Side-chain swaps in a minibinder against a DUF1488 protein

The starting design was a helical minibinder of 94 residues, and the model could not place it with confidence anywhere on its target, a DUF1488 domain-containing protein from Burkholderiaceae. Every structure and outcome here was predicted by computer, and none was tested in the laboratory.

Target sequence: MDYELTPGKAPVLVSGDVHFWLTIDGRVQHYVVSHEALEDHFGDTHGAAGDGIAAFNRGRDAICRVAAAKLGSASVMDSGEFIVVGTFDL

Starting design: PTKEELIQELGDIYNAAYNEADEEEQREFLQYVGRGELPPMNPSLRRIYERAVERYMRVSGGERPDLREVGRAFLAFLRAGEAAASGARAAANQ

Here is the predicted structure of the unmutated complex.
């Protein structure tokens, strides 16, 4: 399974959670990594501003690997839905 | 959260919806935004959007968010992203 952060779809911080997009075998899938997961596994050492994106970047490889694996192991039937990466996935 | 912070969050949701869209849908998205209308969103993002609107209405005493104000916040994100990309390229050239 080949996956990469989708070029041109930069991660977006929304209410503490980070939305991101992976291209997996030529298809784009929408994901969200929860702020709890980011803090639990990749928390920063400084202020709240930009914390989620910085935490995402610190954990980028692990988060994307887990996210891609969830698509392969999950029954994803909804077009336009996103898959959640939670603290217990990491 | 303040009304201003919630307008920014609504703009963030627009940005996520824009990123989700393909090129043709992005053009359509921008036309809705330019007219001050609610752009199309997938169901998951629409649910997030509606929850943010509910929070706004609680803070505003029942007032709905002004979609032109939300659109301006979204467009500011797009312009900031373009500026950041240009700045990163300029910094790499330093």
């Amino acid at each position: 399974m080949d996956y990469e952060l989708t070029p041109g779809k930069a991660p977006v911080l929304v209410s503490g959670d980070v939305h991101f997009w992976l291209t997996i075998d030529g298809r784009v899938q929408h994901y969200v990594v929860s702020h709890e997961a980011l803090e639990d596994h990749f928390g920063d050492t400084h202020g709240a501003a930009g914390d989620g994106i910085a935490a995402f970047n610190r954990g980028r490889d692990a988060i994307c690997r887990v996210a891609a694996a969830k698509l392969g192991s999950a029954s994803v039937m909804d077009s336009g839905e996103f898959i959640v990466v939670g603290t217990f996935d990491l | 959260p303040t009304k201003e912070e919630l307008i920014q969050e609504l703009g963030d949701i627009y940005n996520a919806a824009y990123n989700e869209a393909d090129e043709e849908e992005q053009r359509e998205f921008l036309q809705y935004v330019g007219r001050g209308e609610l752009p199309p969103m997938n169901p998951s993002l629409r649910r997030i959007y509606e929850r943010a609107v509910e929070r706004y209405m609680r803070v505003s005493g029942g007032e709905r968010p002004d979609l032109r104000e939300v659109g301006r916040a979204f467009l500011a994100f797009l312009r900031a992203g373009e500026a950041a990309a240009s700045g990163a390229r300029a910094a790499a050239n330093q």

Each variant made one swap in the binder and was compared with the working design, meaning the best design up to that point.

1. Arg47→His changed a residue in helix 3 whose partners, with the binder unplaced, were unknown. The variant scored below the starting design. It had no reliable placement either, so no contacts could explain the drop, and Arg47 stayed.

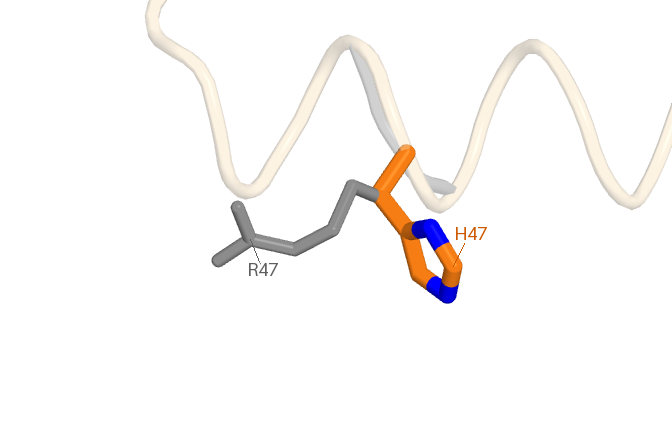
Arg47→His, with the old binder laid onto the new pose, the old side chain in gray and the new in orange; target residues, blue in the close-ups, are too distant to appear here. In every panel, a dashed line is a polar contact in that particular model; the text counts only contacts that most of the models share.

2. Glu20→Tyr put an aromatic ring in helix 1, in place of an acid that likewise had no assignable contacts. By the model, this variant was less likely to bind. Its position on the target remained uncertain, leaving the cause open, and the swap was dropped.

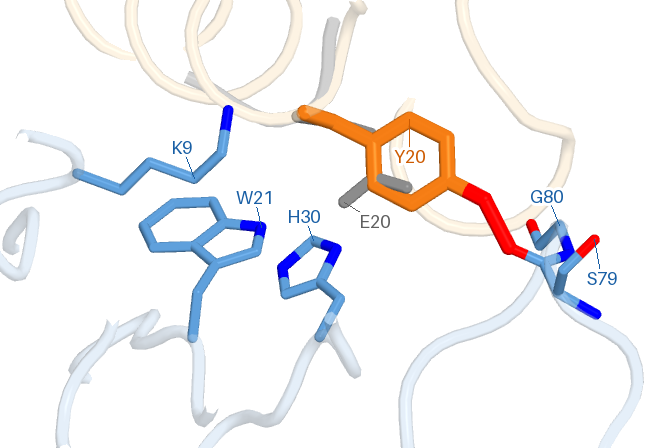
Glu20→Tyr, with target Lys9, Trp21, His30, Ser79 and Gly80.

3. Asn15→Leu replaced a polar helix 1 residue, also without known partners, with a hydrophobic one of similar size. The modelled interface improved greatly. The binder now took up a definite position, with Leu15 against Val12 on a target strand. Covering a valine probably suited leucine better than an amide, which gives up favorable contact with water when buried. This variant became the working design.

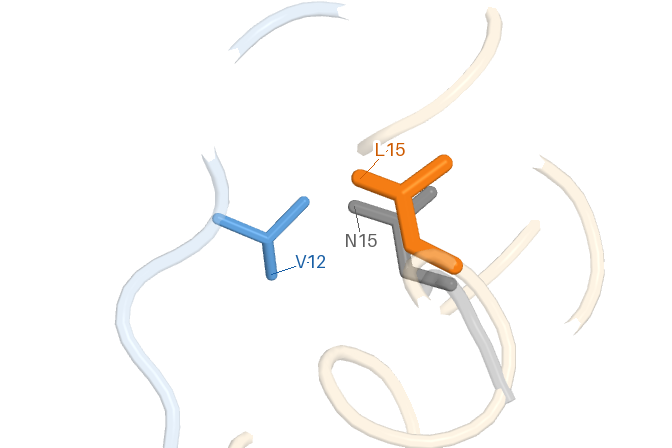
Asn15→Leu, with target Val12.

4. Ser44→Thr added a methyl group to a helix 3 residue that rested on target Phe82. The swap was predicted to diminish binding and was not kept. Thr44 still met Phe82 and hydrogen-bonded to the backbone of target Gly80, but binder Leu45 came away from target His30, and binder Ile48 from Phe82. The branched side chain may have nudged the helix, costing more in packing than the new bond returned.

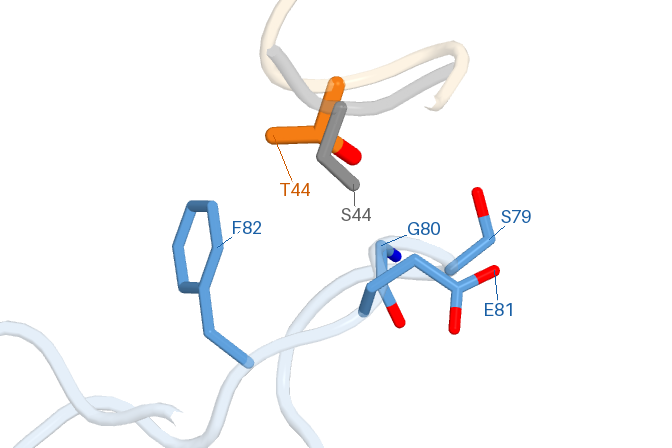
Ser44→Thr, with target Ser79, Gly80, Glu81 and Phe82.

5. Glu20→Ser shortened a side chain that, in the docked binder, hydrogen-bonded to target Trp21 and His30 and lay against the histidine. The variant was expected to be a stronger binder. Ser20 preserved the hydrogen bonds, though the packing was absent in this structure. A hydroxyl probably served the same partners without confining a long, charged side chain. Ser20 joined Leu15 in the working design.

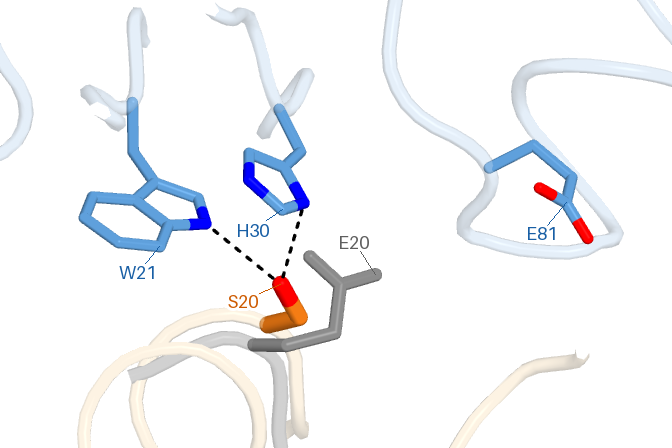
Glu20→Ser, with target Trp21, His30 and Glu81.

6. Ile48→Met exchanged a branched helix 3 residue, in contact with target Phe82, for a longer, unbranched one. It scored below the working design. Met48 reached target His19 as well as Phe82, so lost contacts were not the explanation. Holding flexible methionine still may have cost more than the added reach was worth. Ile48 remained.

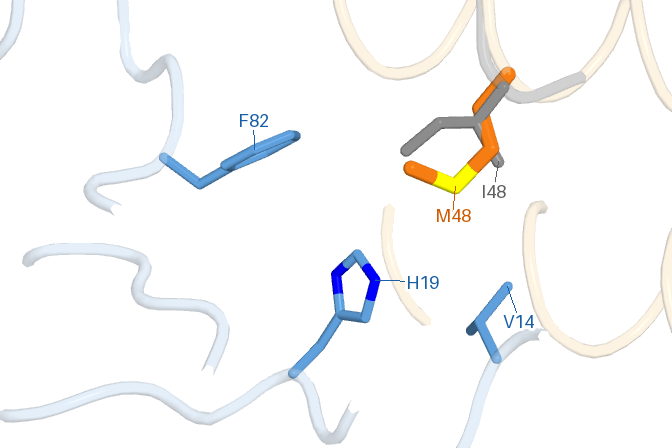
Ile48→Met, with target Val14, His19 and Phe82.

7. Ser44→Leu replaced a serine that by now hydrogen-bonded to target Glu81 besides touching Phe82. The modelled interface deteriorated sharply, and the serine stayed. Leu44 lay against both target residues but made no hydrogen bond. A bulky hydrocarbon probably crowded this loop and left its glutamate without a polar partner.

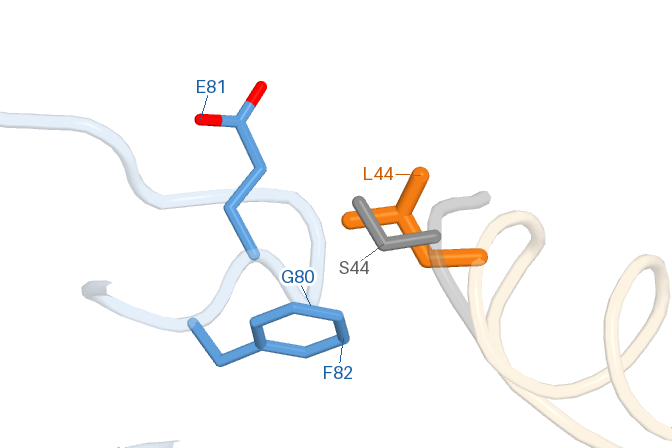
Ser44→Leu, with target Gly80, Glu81 and Phe82.

8. Asn19→Asp placed a negative charge in helix 1, where the asparagine leaned on target Lys9 and Trp21 and hydrogen-bonded to Lys9 through its own backbone. The model made this variant far less likely to bind and could no longer dock it reliably. Since the shape hardly changed, the likely problem was a charge partly buried beside the tryptophan, despite the nearby lysine. Asn19 was retained.

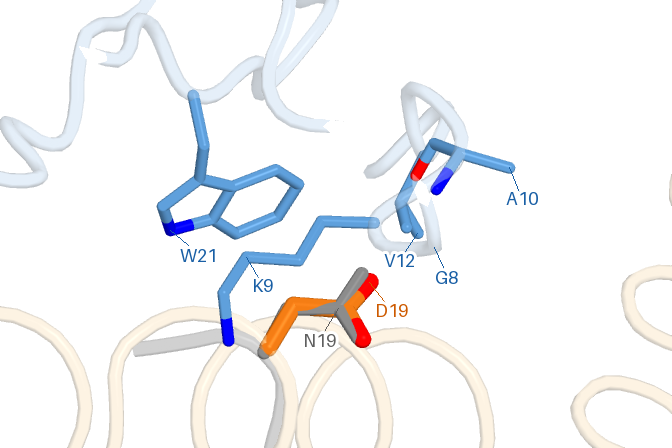
Asn19→Asp, laid onto the earlier design's pose, with target Gly8, Lys9, Ala10, Val12 and Trp21.

9. Ile48→Leu moved the branch point of a side chain that sat against target Phe82. A weaker binder was predicted. Leu48 only grazed target His19 and Phe82. Together with the methionine result, this suggested that isoleucine's particular shape mattered beyond its hydrophobicity, and it stayed in place.

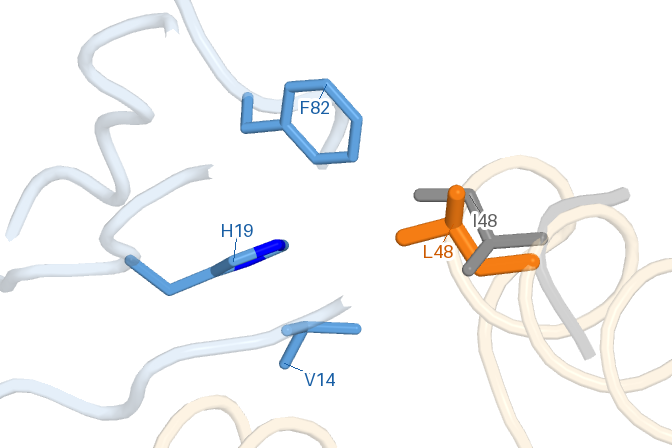
Ile48→Leu, with target Val14, His19 and Phe82.

10. Ser44→Glu introduced an acid where the serine bonded to target Glu81 and touched Phe82. The variant scored below the working design and was set aside. Glu44 held on to Phe82 but lost the hydrogen bond, while binder Asn42 gained contact with target Gly80. Repulsion from Glu81 may have contributed, although threonine, leucine and glutamate all shared the simpler drawback of being larger than serine.

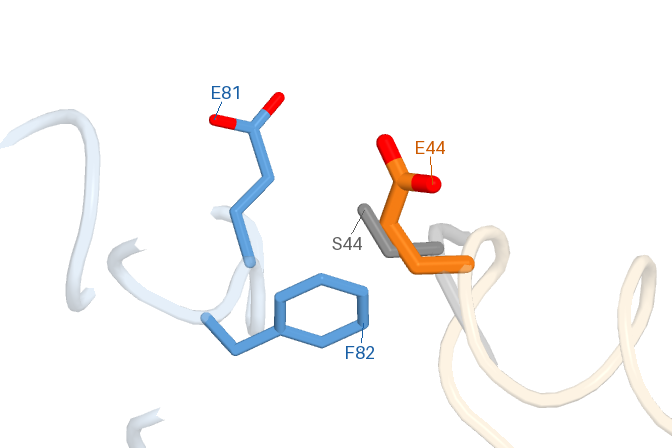
Ser44→Glu, with target Glu81 and Phe82.

11. Asn19→Ser trimmed the residue lying against target Lys9 and Trp21. Predicted binding was essentially unchanged, and the working design kept Asn19. Ser19 maintained the backbone hydrogen bond to Lys9 and the contact with Trp21, but no longer packed against the lysine. Binder Asp12 also parted from target Val12, and binder Ala16 from Trp21. A small, neutral polar residue seemed sufficient here, though the contacts did not show why those losses cost so little.

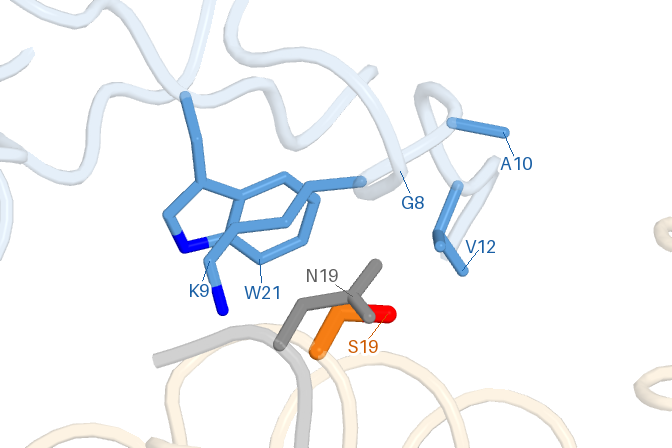
Asn19→Ser, with target Gly8, Lys9, Ala10, Val12 and Trp21.

12. Ser20→Met put a long, nonpolar side chain where the serine hydrogen-bonded to target Trp21 and His30. The swap was predicted to diminish binding severely, and no dependable placement emerged. Methionine probably could neither replace the hydroxyl's bonds nor fit its space, a reading consistent with the earlier result for bulky tyrosine. Ser20 stayed.

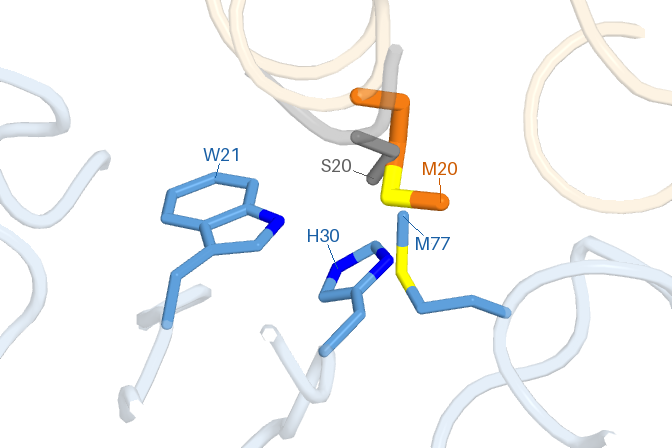
Ser20→Met, with target Trp21, His30 and Met77.

13. Ala16→His enlarged a helix 1 residue whose methyl group met target Trp21. This variant was much less likely to bind, by the model, and was discarded. The binder lost its well-defined position, which suggested that the helix ran too close to the target strands here to admit a ring.

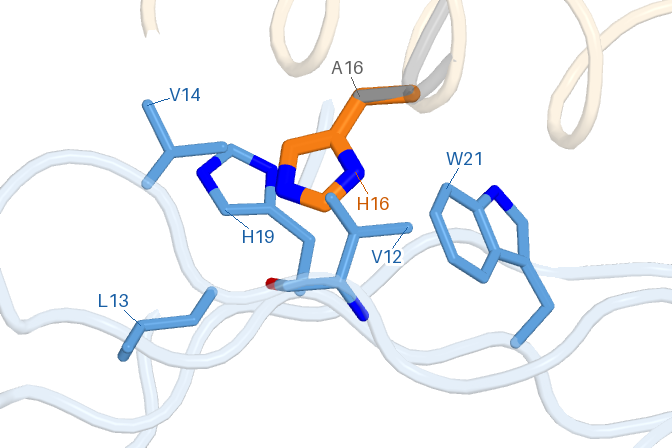
Ala16→His, laid onto the earlier design's pose, with target Val12, Leu13, Val14, His19 and Trp21.

14. Asn42→Ser altered a binder loop residue that only brushed target Gly80 and Glu81. The variant scored above the working design. Ser42 hydrogen-bonded to the Gly80 backbone and settled against Glu81, perhaps because the shorter side chain let the two loops fit more closely. The swap was carried forward.

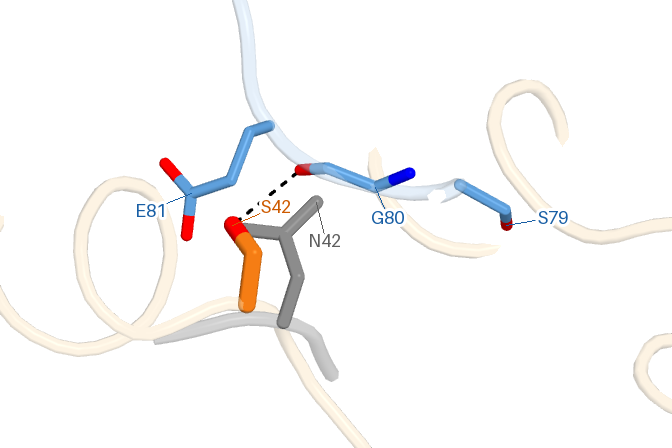
Asn42→Ser, with target Ser79, Gly80 and Glu81.

15. Gly81→Gln added a side chain in binder helix 4, at a position with no consistent target contact. It was predicted to boost binding. Gln81 hydrogen-bonded to the backbone of target Gly8 and Ala10 and lay along Gly8 and Lys9. Its amide appeared well suited to the exposed backbone of this loop, and replacing glycine may also have steadied the helix. Gln81 entered the working design.

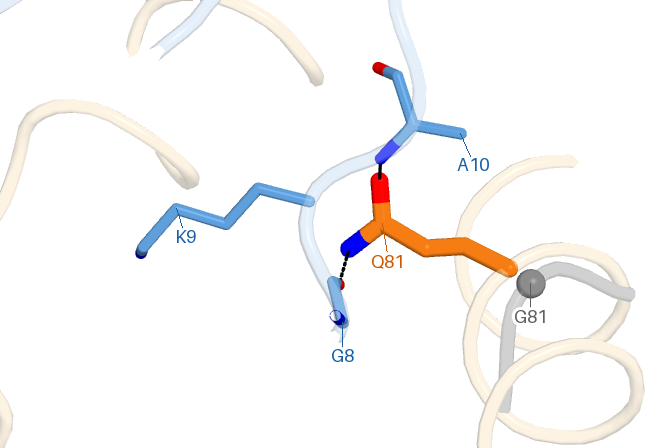
Gly81→Gln, with target Gly8, Lys9 and Ala10.

16. Asn19→Arg brought a long, positive side chain to the position touching target Lys9 and Trp21. The variant scored far below the working design and was not adopted. Arg19 kept the old contacts, reached target Ala10 and Val12, and bonded to the Ala10 backbone. Elsewhere, binder Glu9 gained packing with target Ser15, and the backbone of binder Ala21 bonded to Lys9. However, binder Asp12, Ala16 and Ser20 lost their packing with target Val12, Trp21 and His30, respectively. Arginine probably disturbed the seating of helix 1 while putting like charge near Lys9, and its added contacts did not compensate.

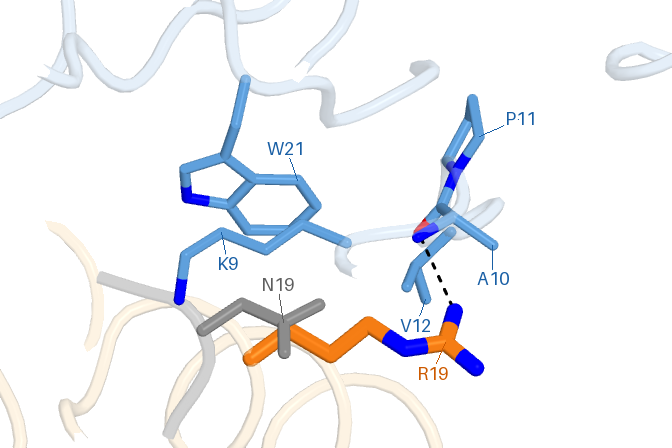
Asn19→Arg, with target Lys9, Ala10, Pro11, Val12 and Trp21.

17. Leu15→Asp substituted an acid for the leucine covering target Val12. The result was expected to be a much weaker binder, so Leu15 remained. Asp15 still touched Val12, but binder Ser20 no longer packed against target His30, and binder Gln81 lost its hold on target Gly8. As with the original asparagine, a polar group seemed a poor partner for the valine.

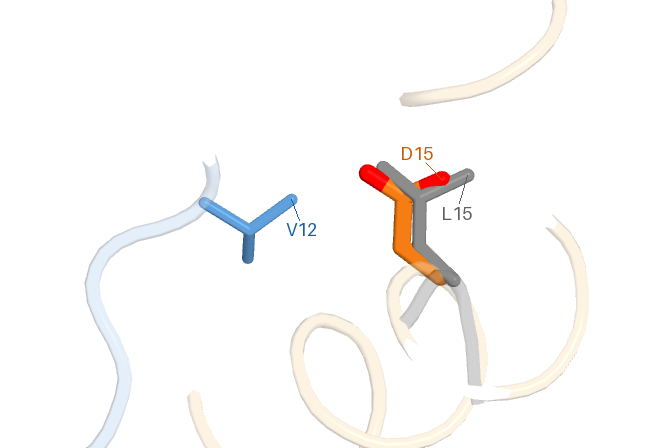
Leu15→Asp, with target Val12.

18. Gln81→Ile exchanged the binder amide that bonded to the backbone of target Gly8 and Ala10 for a branched hydrocarbon. The modelled interface deteriorated. Ile81 made only glancing contact with Ala10, and the packing between binder Ser20 and target His30 disappeared. Like glycine, isoleucine had no side-chain hydrogen bonds to offer this loop, which probably explained the result. Gln81 was kept.

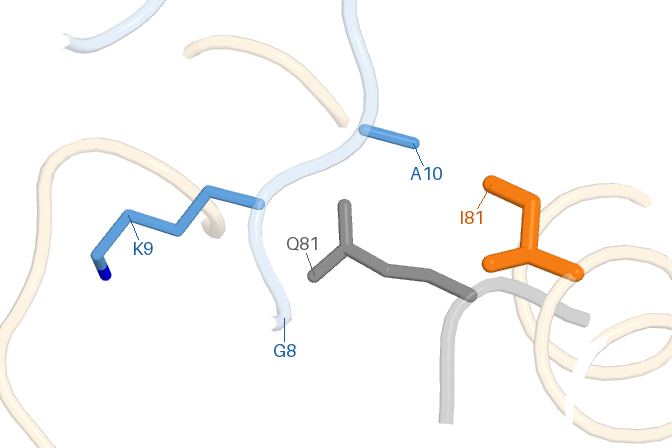
Gln81→Ile, with target Gly8, Lys9 and Ala10.

19. Ala21→Trp placed a large ring in a binder loop, where the alanine scarcely reached target Lys9. The variant scored about level with the working design. The new tryptophan rested against target Ser79, a small polar residue that presumably offered little nonpolar surface to bury. Ala21 stayed.

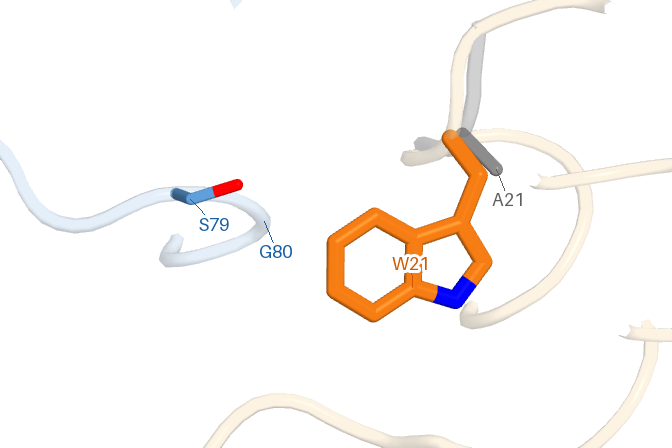
Ala21→Trp, with target Ser79 and Gly80.

The best design overall came from variant 15 and combined Asn15→Leu, Glu20→Ser, Asn42→Ser and Gly81→Gln. By the model, it was far more likely to bind than the starting design, and its interface was predicted with confidence.

Final design: PTKEELIQELGDIYLAAYNSADEEEQREFLQYVGRGELPPMSPSLRRIYERAVERYMRVSGGERPDLREVGRAFLAFLRAQEAAASGARAAANQ

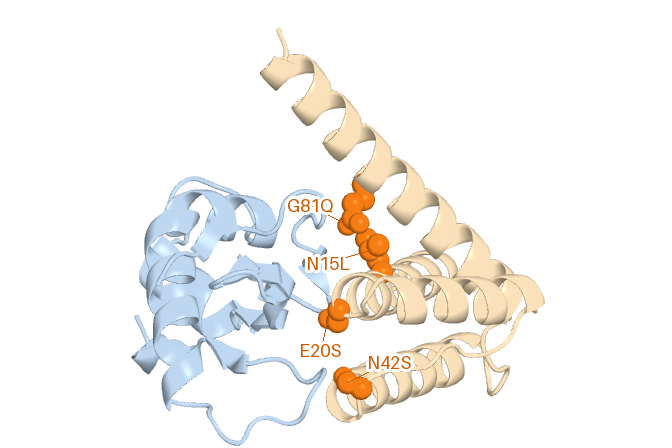
The whole final complex, with the target in pale blue, the binder in pale orange and the side chains that differ from the start as orange spheres.

The predictions favored a binder that laid helix 1 closely across the target strands. That called for a hydrophobic residue at binder position 15, with leucine on target Val12, a small one at 16 against target Trp21, and a small hydrogen-bonding one at 20 for target Trp21 and His30. Position 19 did best with neutral asparagine or serine beside target Lys9 and Trp21. Binder Glu9 and Arg55 bonded to target Ser15, while binder Asp12 and Ile13 met target Val12 and Val14, but none of these was varied.

At the target loop from Gly80 to Phe82, the predictions favored serines at binder positions 42 and 44 and isoleucine at 48, alongside the unvaried Leu45 on target His30 and Phe82. At the target loop from Gly8 to Ala10, they favored a side chain able to reach and hydrogen-bond to the backbone, as binder Gln81 did. They disfavored bulk at binder positions 16, 20 and 44, polar residues at 15, either charge at 19, and methionine or leucine at 48, even when a swap added contacts of its own.